The target is the universal stress protein UspA from Actinomycetes, possibly a single domain of it.

Target sequence: MDEVAKTVQIDGGIVVGHDGSKCAQEALVWAGRLAARADVDLHVVRAWSITTAPRPGSAAGYVPPLPEWEQAVKDELEAHVRLAGLAPEVRVTCHVAHRPAEQVMMQAAEGANLLVLGARGRGGFAGLLLGSVSDKLVRHAPCPVTVVRTGATGKALEAVTGENAAIEG

Starting binder, a 63-residue minibinder: MKKIYRIRVVFSPDSGDDKERYEIVVPPDFDEERVSKIISAILEILKEDHPENVYFYFEEYEE

The site combines a target helix bearing Trp30, Arg33, Leu34, Arg37 and Ala38 with a strand running through Val145 and Thr146, flanked by Asn113, Leu114 and the stretch from Val138 to Pro144. All structures and binding outcomes here are computed predictions, not assay results. Each variant is compared with the parent, the best design up to that point, and every replacement is in the binder.

Following R34K and F58M, how does binding compare with the starting design's?

Prediction: It binds better. In the binder's helix, Arg34 hydrogen-bonds to target Asn113, whereas the shorter Lys34 only grazes it, and the binder settles differently. Position 58, in the third strand, has no lasting target contact either way. The contacts do not explain the gain. Both replacements enter the parent.

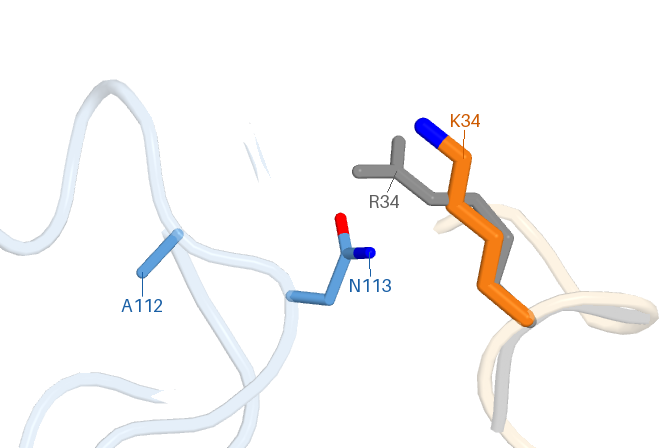
R34K near target Ala112 and Asn113, with the old side chain gray, the new one orange and target residues blue. Only one of the repeated predictions is pictured each time, with dashes for its possible hydrogen bonds; the description keeps to bonds found in a majority of the models.

Is E23F with I38V positive, negative or null for affinity?

Prediction: Strongly negative, most likely. In the parent, Glu23 in the second strand makes a backbone hydrogen bond to target Thr146, and Ile38 in the helix rests against target Leu114. The variant yields no reliable complex. Shortening Ile38 may loosen hydrophobic packing, but either replacement could be responsible. The parent stays.

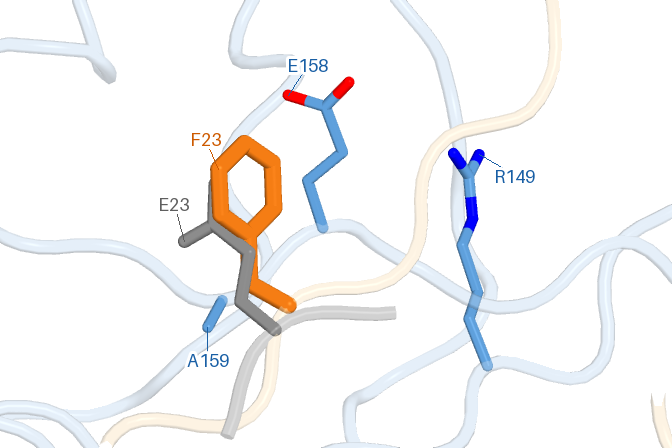
E23F with target Arg149, Glu158 and Ala159.

If the binder carries Y22R and F30Y, does binding get stronger?

Prediction: Yes, it strengthens. In the second strand, Arg22 still lies against target Trp30, though without tyrosine's hydrogen bond. In the loop, Tyr30 keeps phenylalanine's contact with target Cys143 and Pro144 and adds a hydrogen bond to the Asn113 backbone. The binder repositions, and its Ala41 eases away from target Arg37. The new hydroxyl may help, though its effect is not isolated. Both replacements are kept.

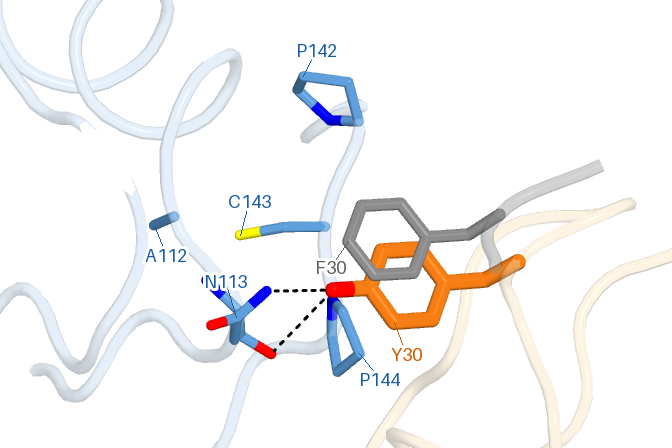
F30Y beside target Asn113, Cys143 and Pro144.

Does the F11Y, K19R variant bind more weakly or more strongly than the parent?

Prediction: Probably neither. Loop position 11 stays off the target, and Arg19 in the second strand loses lysine's faint contact with target Leu157. Binder Ile45 reaches target Trp30, while binder Lys2 loses its hydrogen bond to the target's Val138 backbone. These conservative replacements are not kept.

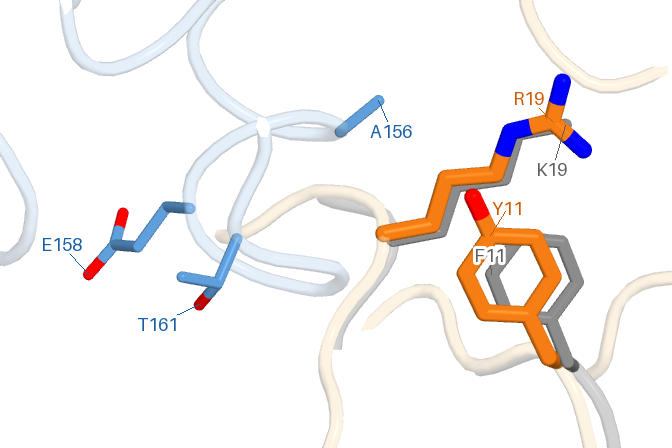
K19R and F11Y with target Ala156, Glu158 and Thr161.

Do E20R and R22P leave binding unchanged?

Prediction: No, it falls sharply. Arg20 loses glutamate's light contact with target Leu157, and Pro22 gives up target Trp30, only brushing Thr146. The binder moves, and its Lys2 again loses the Val138 bond. Proline lacks a backbone NH and plausibly distorts the second strand, although the charge reversal may contribute. The parent stays.

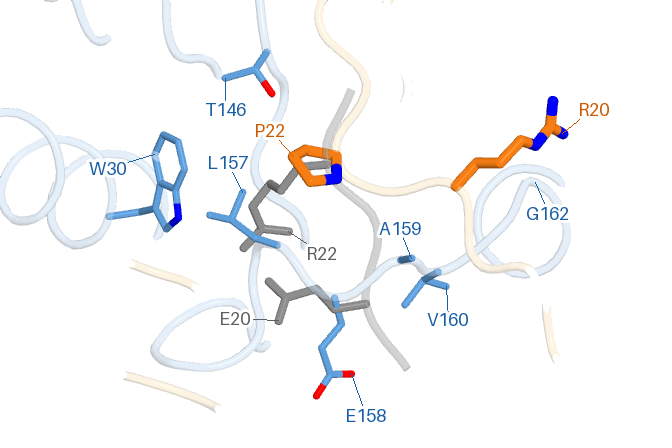
R22P and E20R with target Trp30, Thr146 and Leu157.

With K19L and I24E, how does binding compare with the parent's?

Prediction: It is far worse, and no dependable complex emerges. The parent's Lys19 only skims target Leu157, but Ile24, in the same strand, lightly meets target Leu114, Pro144, Val145 and Thr146. A charge in this largely nonpolar setting is the likelier problem. Neither replacement is kept.

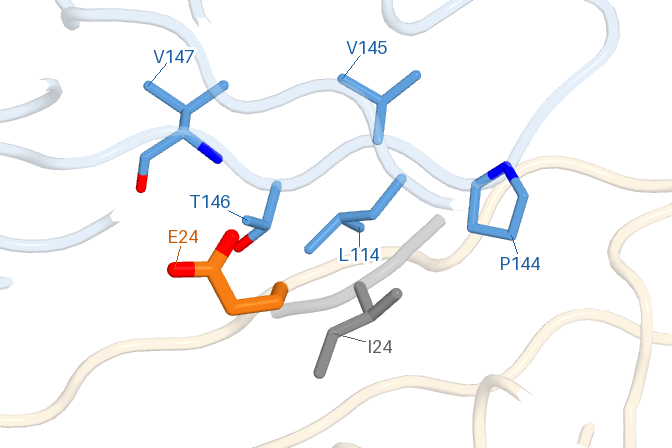
I24E, overlaid on the parent's pose, with target Leu114, Pro144, Val145 and Thr146.

Is E48K with D49E positive, negative or null for affinity?

Prediction: Strongly negative, most likely. Late in the binder's helix, Glu48 forms salt bridges with target Arg33 and Arg37; Lys48 instead puts positive charge beside Arg37. Glu49 preserves aspartate's bridge to Arg33, and binder Glu44 meets Arg37 as the binder shifts. Repulsion is a reasonable inference, but D49E may also matter. The parent stays.

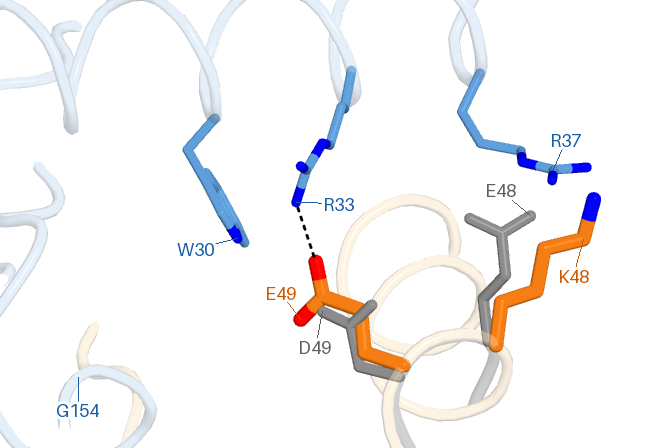
D49E and E48K with target Trp30, Arg33 and Arg37.

If the binder carries F11R and Y30N, does binding get stronger?

Prediction: No, it weakens greatly. Position 11 remains out of contact. Asn30 hydrogen-bonds to target Asn113 and the Ala112 backbone, but loses the ring's packing against Cys143 and Pro144. The binder rearranges, gaining contacts elsewhere while losing its Lys2 and Glu23 hydrogen bonds. Polar bonds seem a poor substitute for the ring, though F11R could also disturb the fold. Both are discarded.

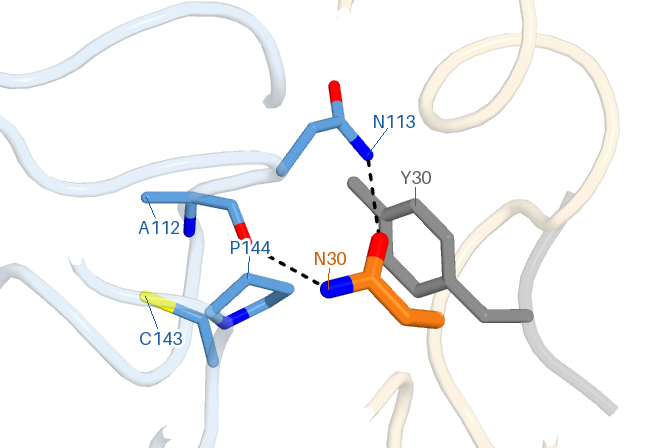
Y30N, with the parent overlaid on the new pose, beside target Ala112, Asn113, Cys143 and Pro144.

Does the I45E, D49Q variant bind more weakly or more strongly?

Prediction: Probably neither. Ile45 lies against target Arg33, Leu34 and Arg37; Glu45 loses Leu34 but forms a salt bridge with Arg37, which binder Glu44 also touches. Neutral Gln49 only skims target Trp30 and Arg33, and Arg33 loses its bridges to binder positions 48 and 49. Gains and losses may cancel. The parent stays.

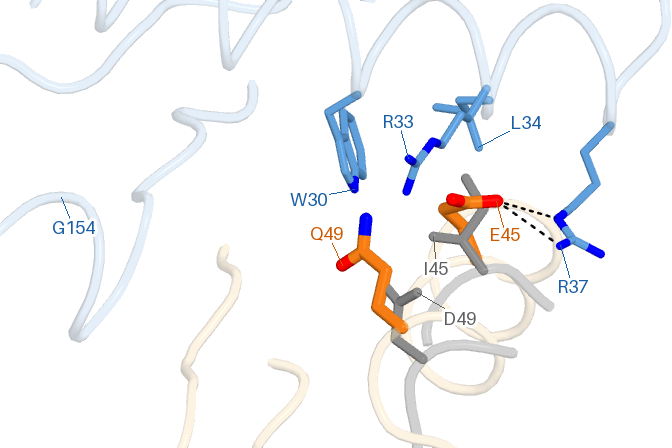
I45E and D49Q with target Trp30, Arg33, Leu34 and Arg37.

Do K34E and D49E leave binding unchanged?

Prediction: No, it drops steeply. Glu34 loses lysine's slight contact with target Asn113, Glu49 keeps the salt bridge to target Arg33, and the binder moves. These contacts explain little. D49E now appears in two much weaker variants, each also carrying a charge reversal, so its role is unresolved. Neither replacement is kept.

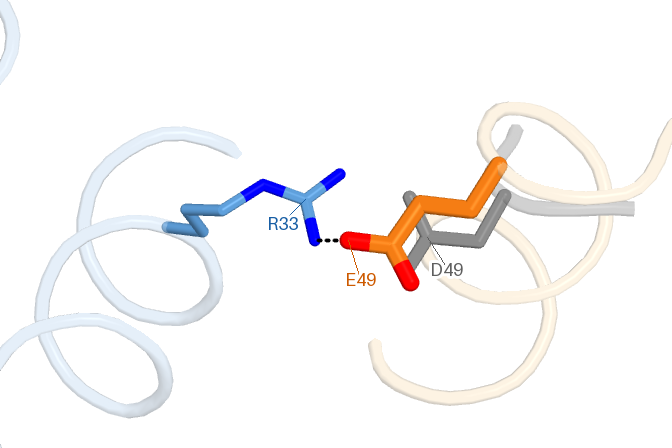
D49E, with the parent overlaid on the new pose, beside target Arg33.

Following E20L and I24V, how does binding compare with the parent's?

Prediction: It is worse. Leu20 loses the faint contact with target Leu157, and the smaller Val24 still brushes target Pro144 to Thr146 but no longer Leu114. The binder shifts, and its Lys2 loses the Val138 bond. Position 24 may need isoleucine's bulk, or position 20 its acid. The parent stays.

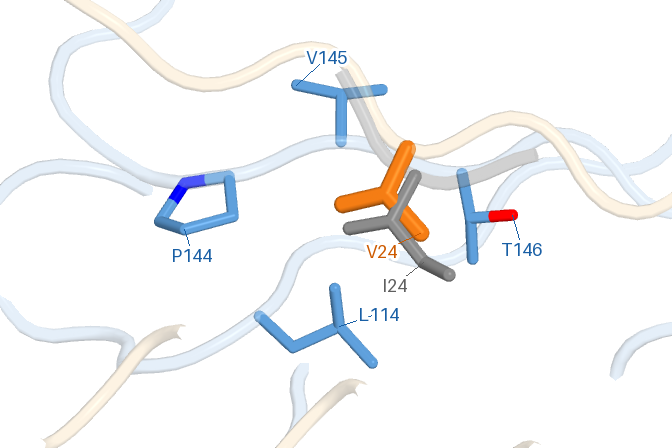
I24V with target Leu114, Pro144, Val145 and Thr146.

Is A41D with I45V positive, negative or null for affinity?

Prediction: Positive, most likely. Ala41 only grazes the target helix, whereas Asp41 sits against target Arg37 and Ala38. Val45 keeps target Arg33 and Leu34 and exchanges Arg37 for Trp30, while binder Glu44 meets Arg37. The helices may fit more snugly, and an acid should suit the nearby arginine, although Asp41 shows no salt bridge. The pair enters the parent, sharing the credit.

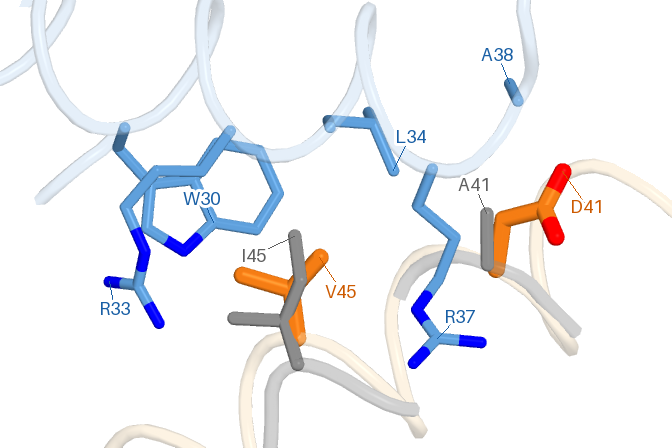
I45V and A41D with target Trp30, Arg33, Leu34, Arg37 and Ala38.

If the binder carries E23T and N53Y, does binding get stronger?

Prediction: No, it becomes much weaker. Thr23 retains the backbone hydrogen bond to target Thr146 and adds contact with Phe125. Position 53, in a loop, is off the target before and after. No lost contact accounts for the decline, and the parent stays.

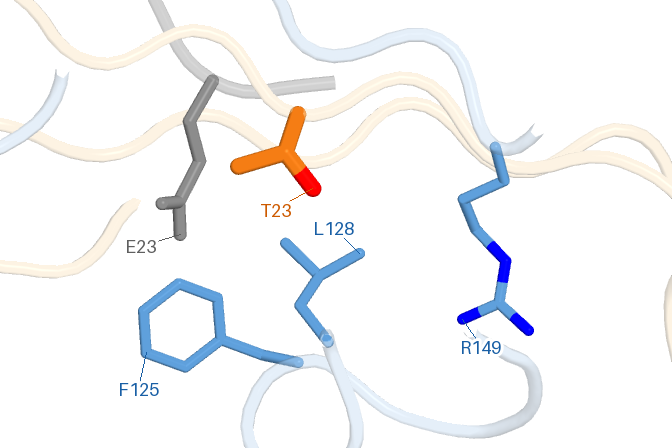
E23T with target Phe125, Leu128 and Arg149.

Does the F56Y, Y57K variant bind more weakly or more strongly?

Prediction: The two are probably about equal. Both positions lie in the third strand, and neither engages the target with its old or new side chain, which may explain the tolerance. The parent stays.

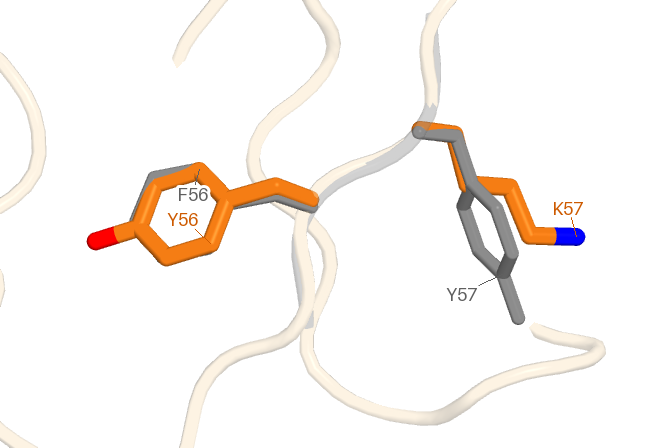
F56Y and Y57K, with the parent overlaid on the new pose and no target residue close enough to draw.

Do N53Y and F56Y leave binding unchanged?

Prediction: No, it falls markedly. Neither position contacts the target in either design, yet the binder repositions. F56Y is tolerated in the previous variant, so suspicion falls on N53Y, perhaps because asparagine supports the loop's shape. Both are discarded.

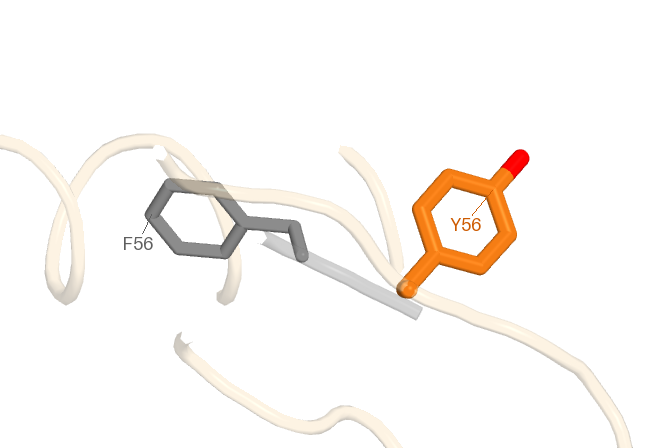
F56Y, with the parent overlaid on the new pose and no target residue close enough to draw.

Following R22N and E23R, how does binding compare with the parent's?

Prediction: It is worse. Asn22 keeps target Trp30 and hydrogen-bonds to Thr146, but loses arginine's contact with Val148. Arg23 retains the backbone bond to Thr146, touches Phe125 and pairs with the Val147 backbone, while binder Arg21 pairs with target Arg149's backbone. Longer strand pairing apparently does not make up for the replaced side chains. The parent stays.

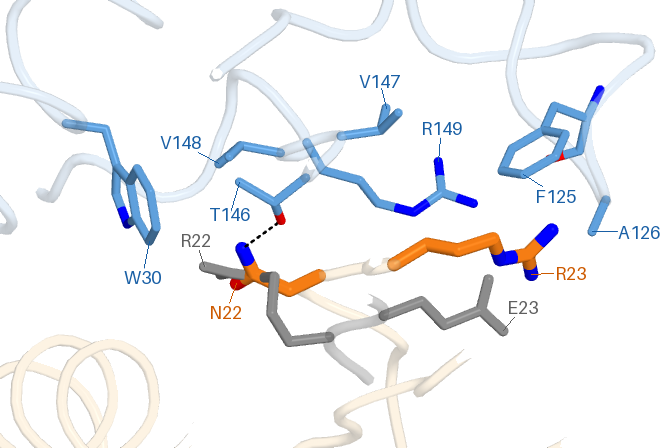
E23R and R22N with target Trp30, Phe125, Thr146, Val147 and Val148.

Is E23T with F56Y positive, negative or null for affinity?

Prediction: Negative, most likely. Thr23 keeps glutamate's backbone bond to target Thr146, and position 56 remains out of contact. Given the earlier tolerance of F56Y, E23T is the likelier cause, though the contacts do not show why. Neither is kept.

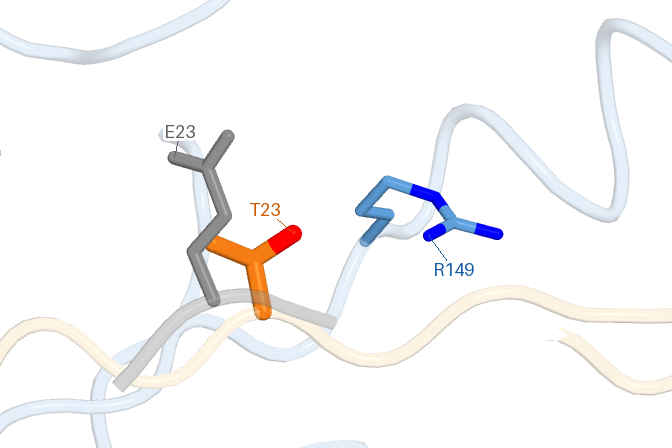
E23T near target Arg149.

If the binder carries K19R and Y57K, does binding get stronger?

Prediction: No, it stays about the same. Neither strand position holds a lasting target contact here, before or after, and each replacement has already appeared in a neutral variant. The parent stays.

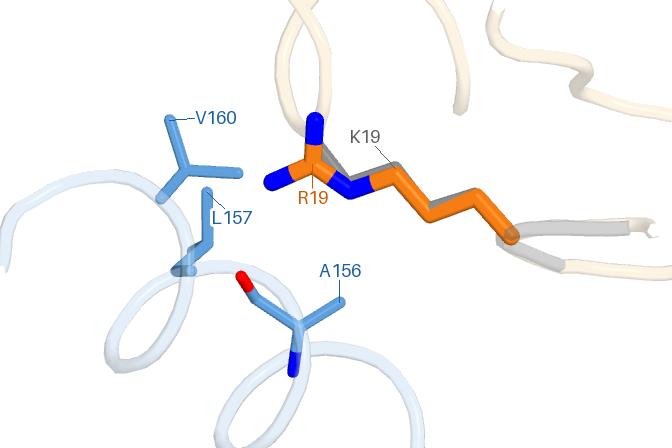
K19R, with the parent overlaid on the new pose, near target Ala156, Leu157 and Val160.

Does the R8Q, E23T variant bind more weakly or more strongly?

Prediction: More weakly, most likely. Position 8, in the first strand, stays off the target. As the binder shifts, Thr23 trades the backbone bond to target Thr146 for one to Val147 and touches Leu128. Binder Arg22 meets Thr146, and binder Asp18 forms a salt bridge with target Arg149, but binder Arg21 brings like charge close to it. Every variant replacing Glu23 fares worse, suggesting that its side chain matters. The parent stays.

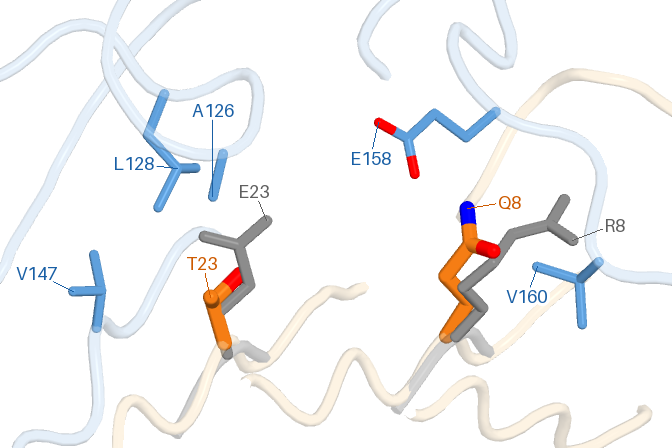
E23T and R8Q, with the parent overlaid on the new pose, near target Ala126, Leu128 and Val147.

The best design carries Y22R, F30Y, R34K, A41D, I45V and F58M. It is predicted to bind far better than the starting design, with a confidently modelled interface.

Final binder: MKKIYRIRVVFSPDSGDDKERREIVVPPDYDEEKVSKIISDILEVLKEDHPENVYFYMEEYEE

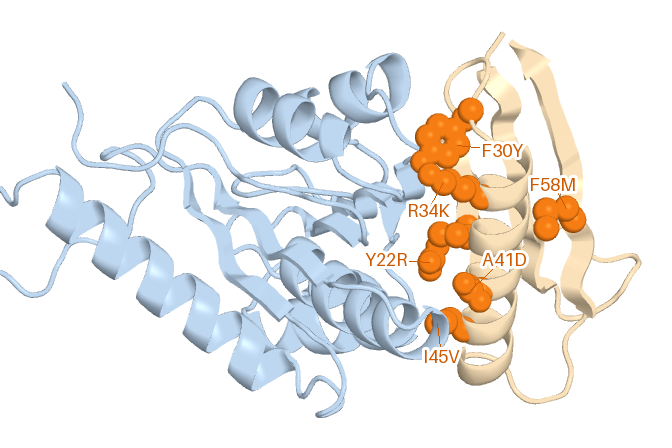
The final complex, with the target pale blue, the binder pale orange and side chains that differ from the start as orange spheres.

The predictions favor a binder that pairs a strand with the target's strand and lays a helix against its helix. Binder Glu23 and Val25 supply backbone bonds to target Thr146 and Val145, while Lys2 reaches the backbone of target Val138 and Arg139. A long side chain, Arg22, covers target Trp30 and Val148. Around target Pro144 and Leu114, the models favor nonpolar bulk from Val26, Pro27, Ile24 and Ile38, plus an aromatic ring at position 30, whose hydrogen bond to Asn113 does not persist in the final model.

Along the binder's helix, Ile42 and the compact Val45 meet target Trp30 and Leu34. Acidic side chains suit target Arg33 and Arg37, with Asp41 and Glu44 against Arg37 and Glu48 and Asp49 forming salt bridges.

Because replacements come in pairs, the cautions are inferences. The predictions argue against proline at 22, replacing Glu23, a charged or smaller residue at 24, losing the ring at 30, an acid at 34, positive charge at 48, and possibly lengthening Asp49 to glutamate. They also favor keeping Asn53, even though it makes no lasting contact with the target.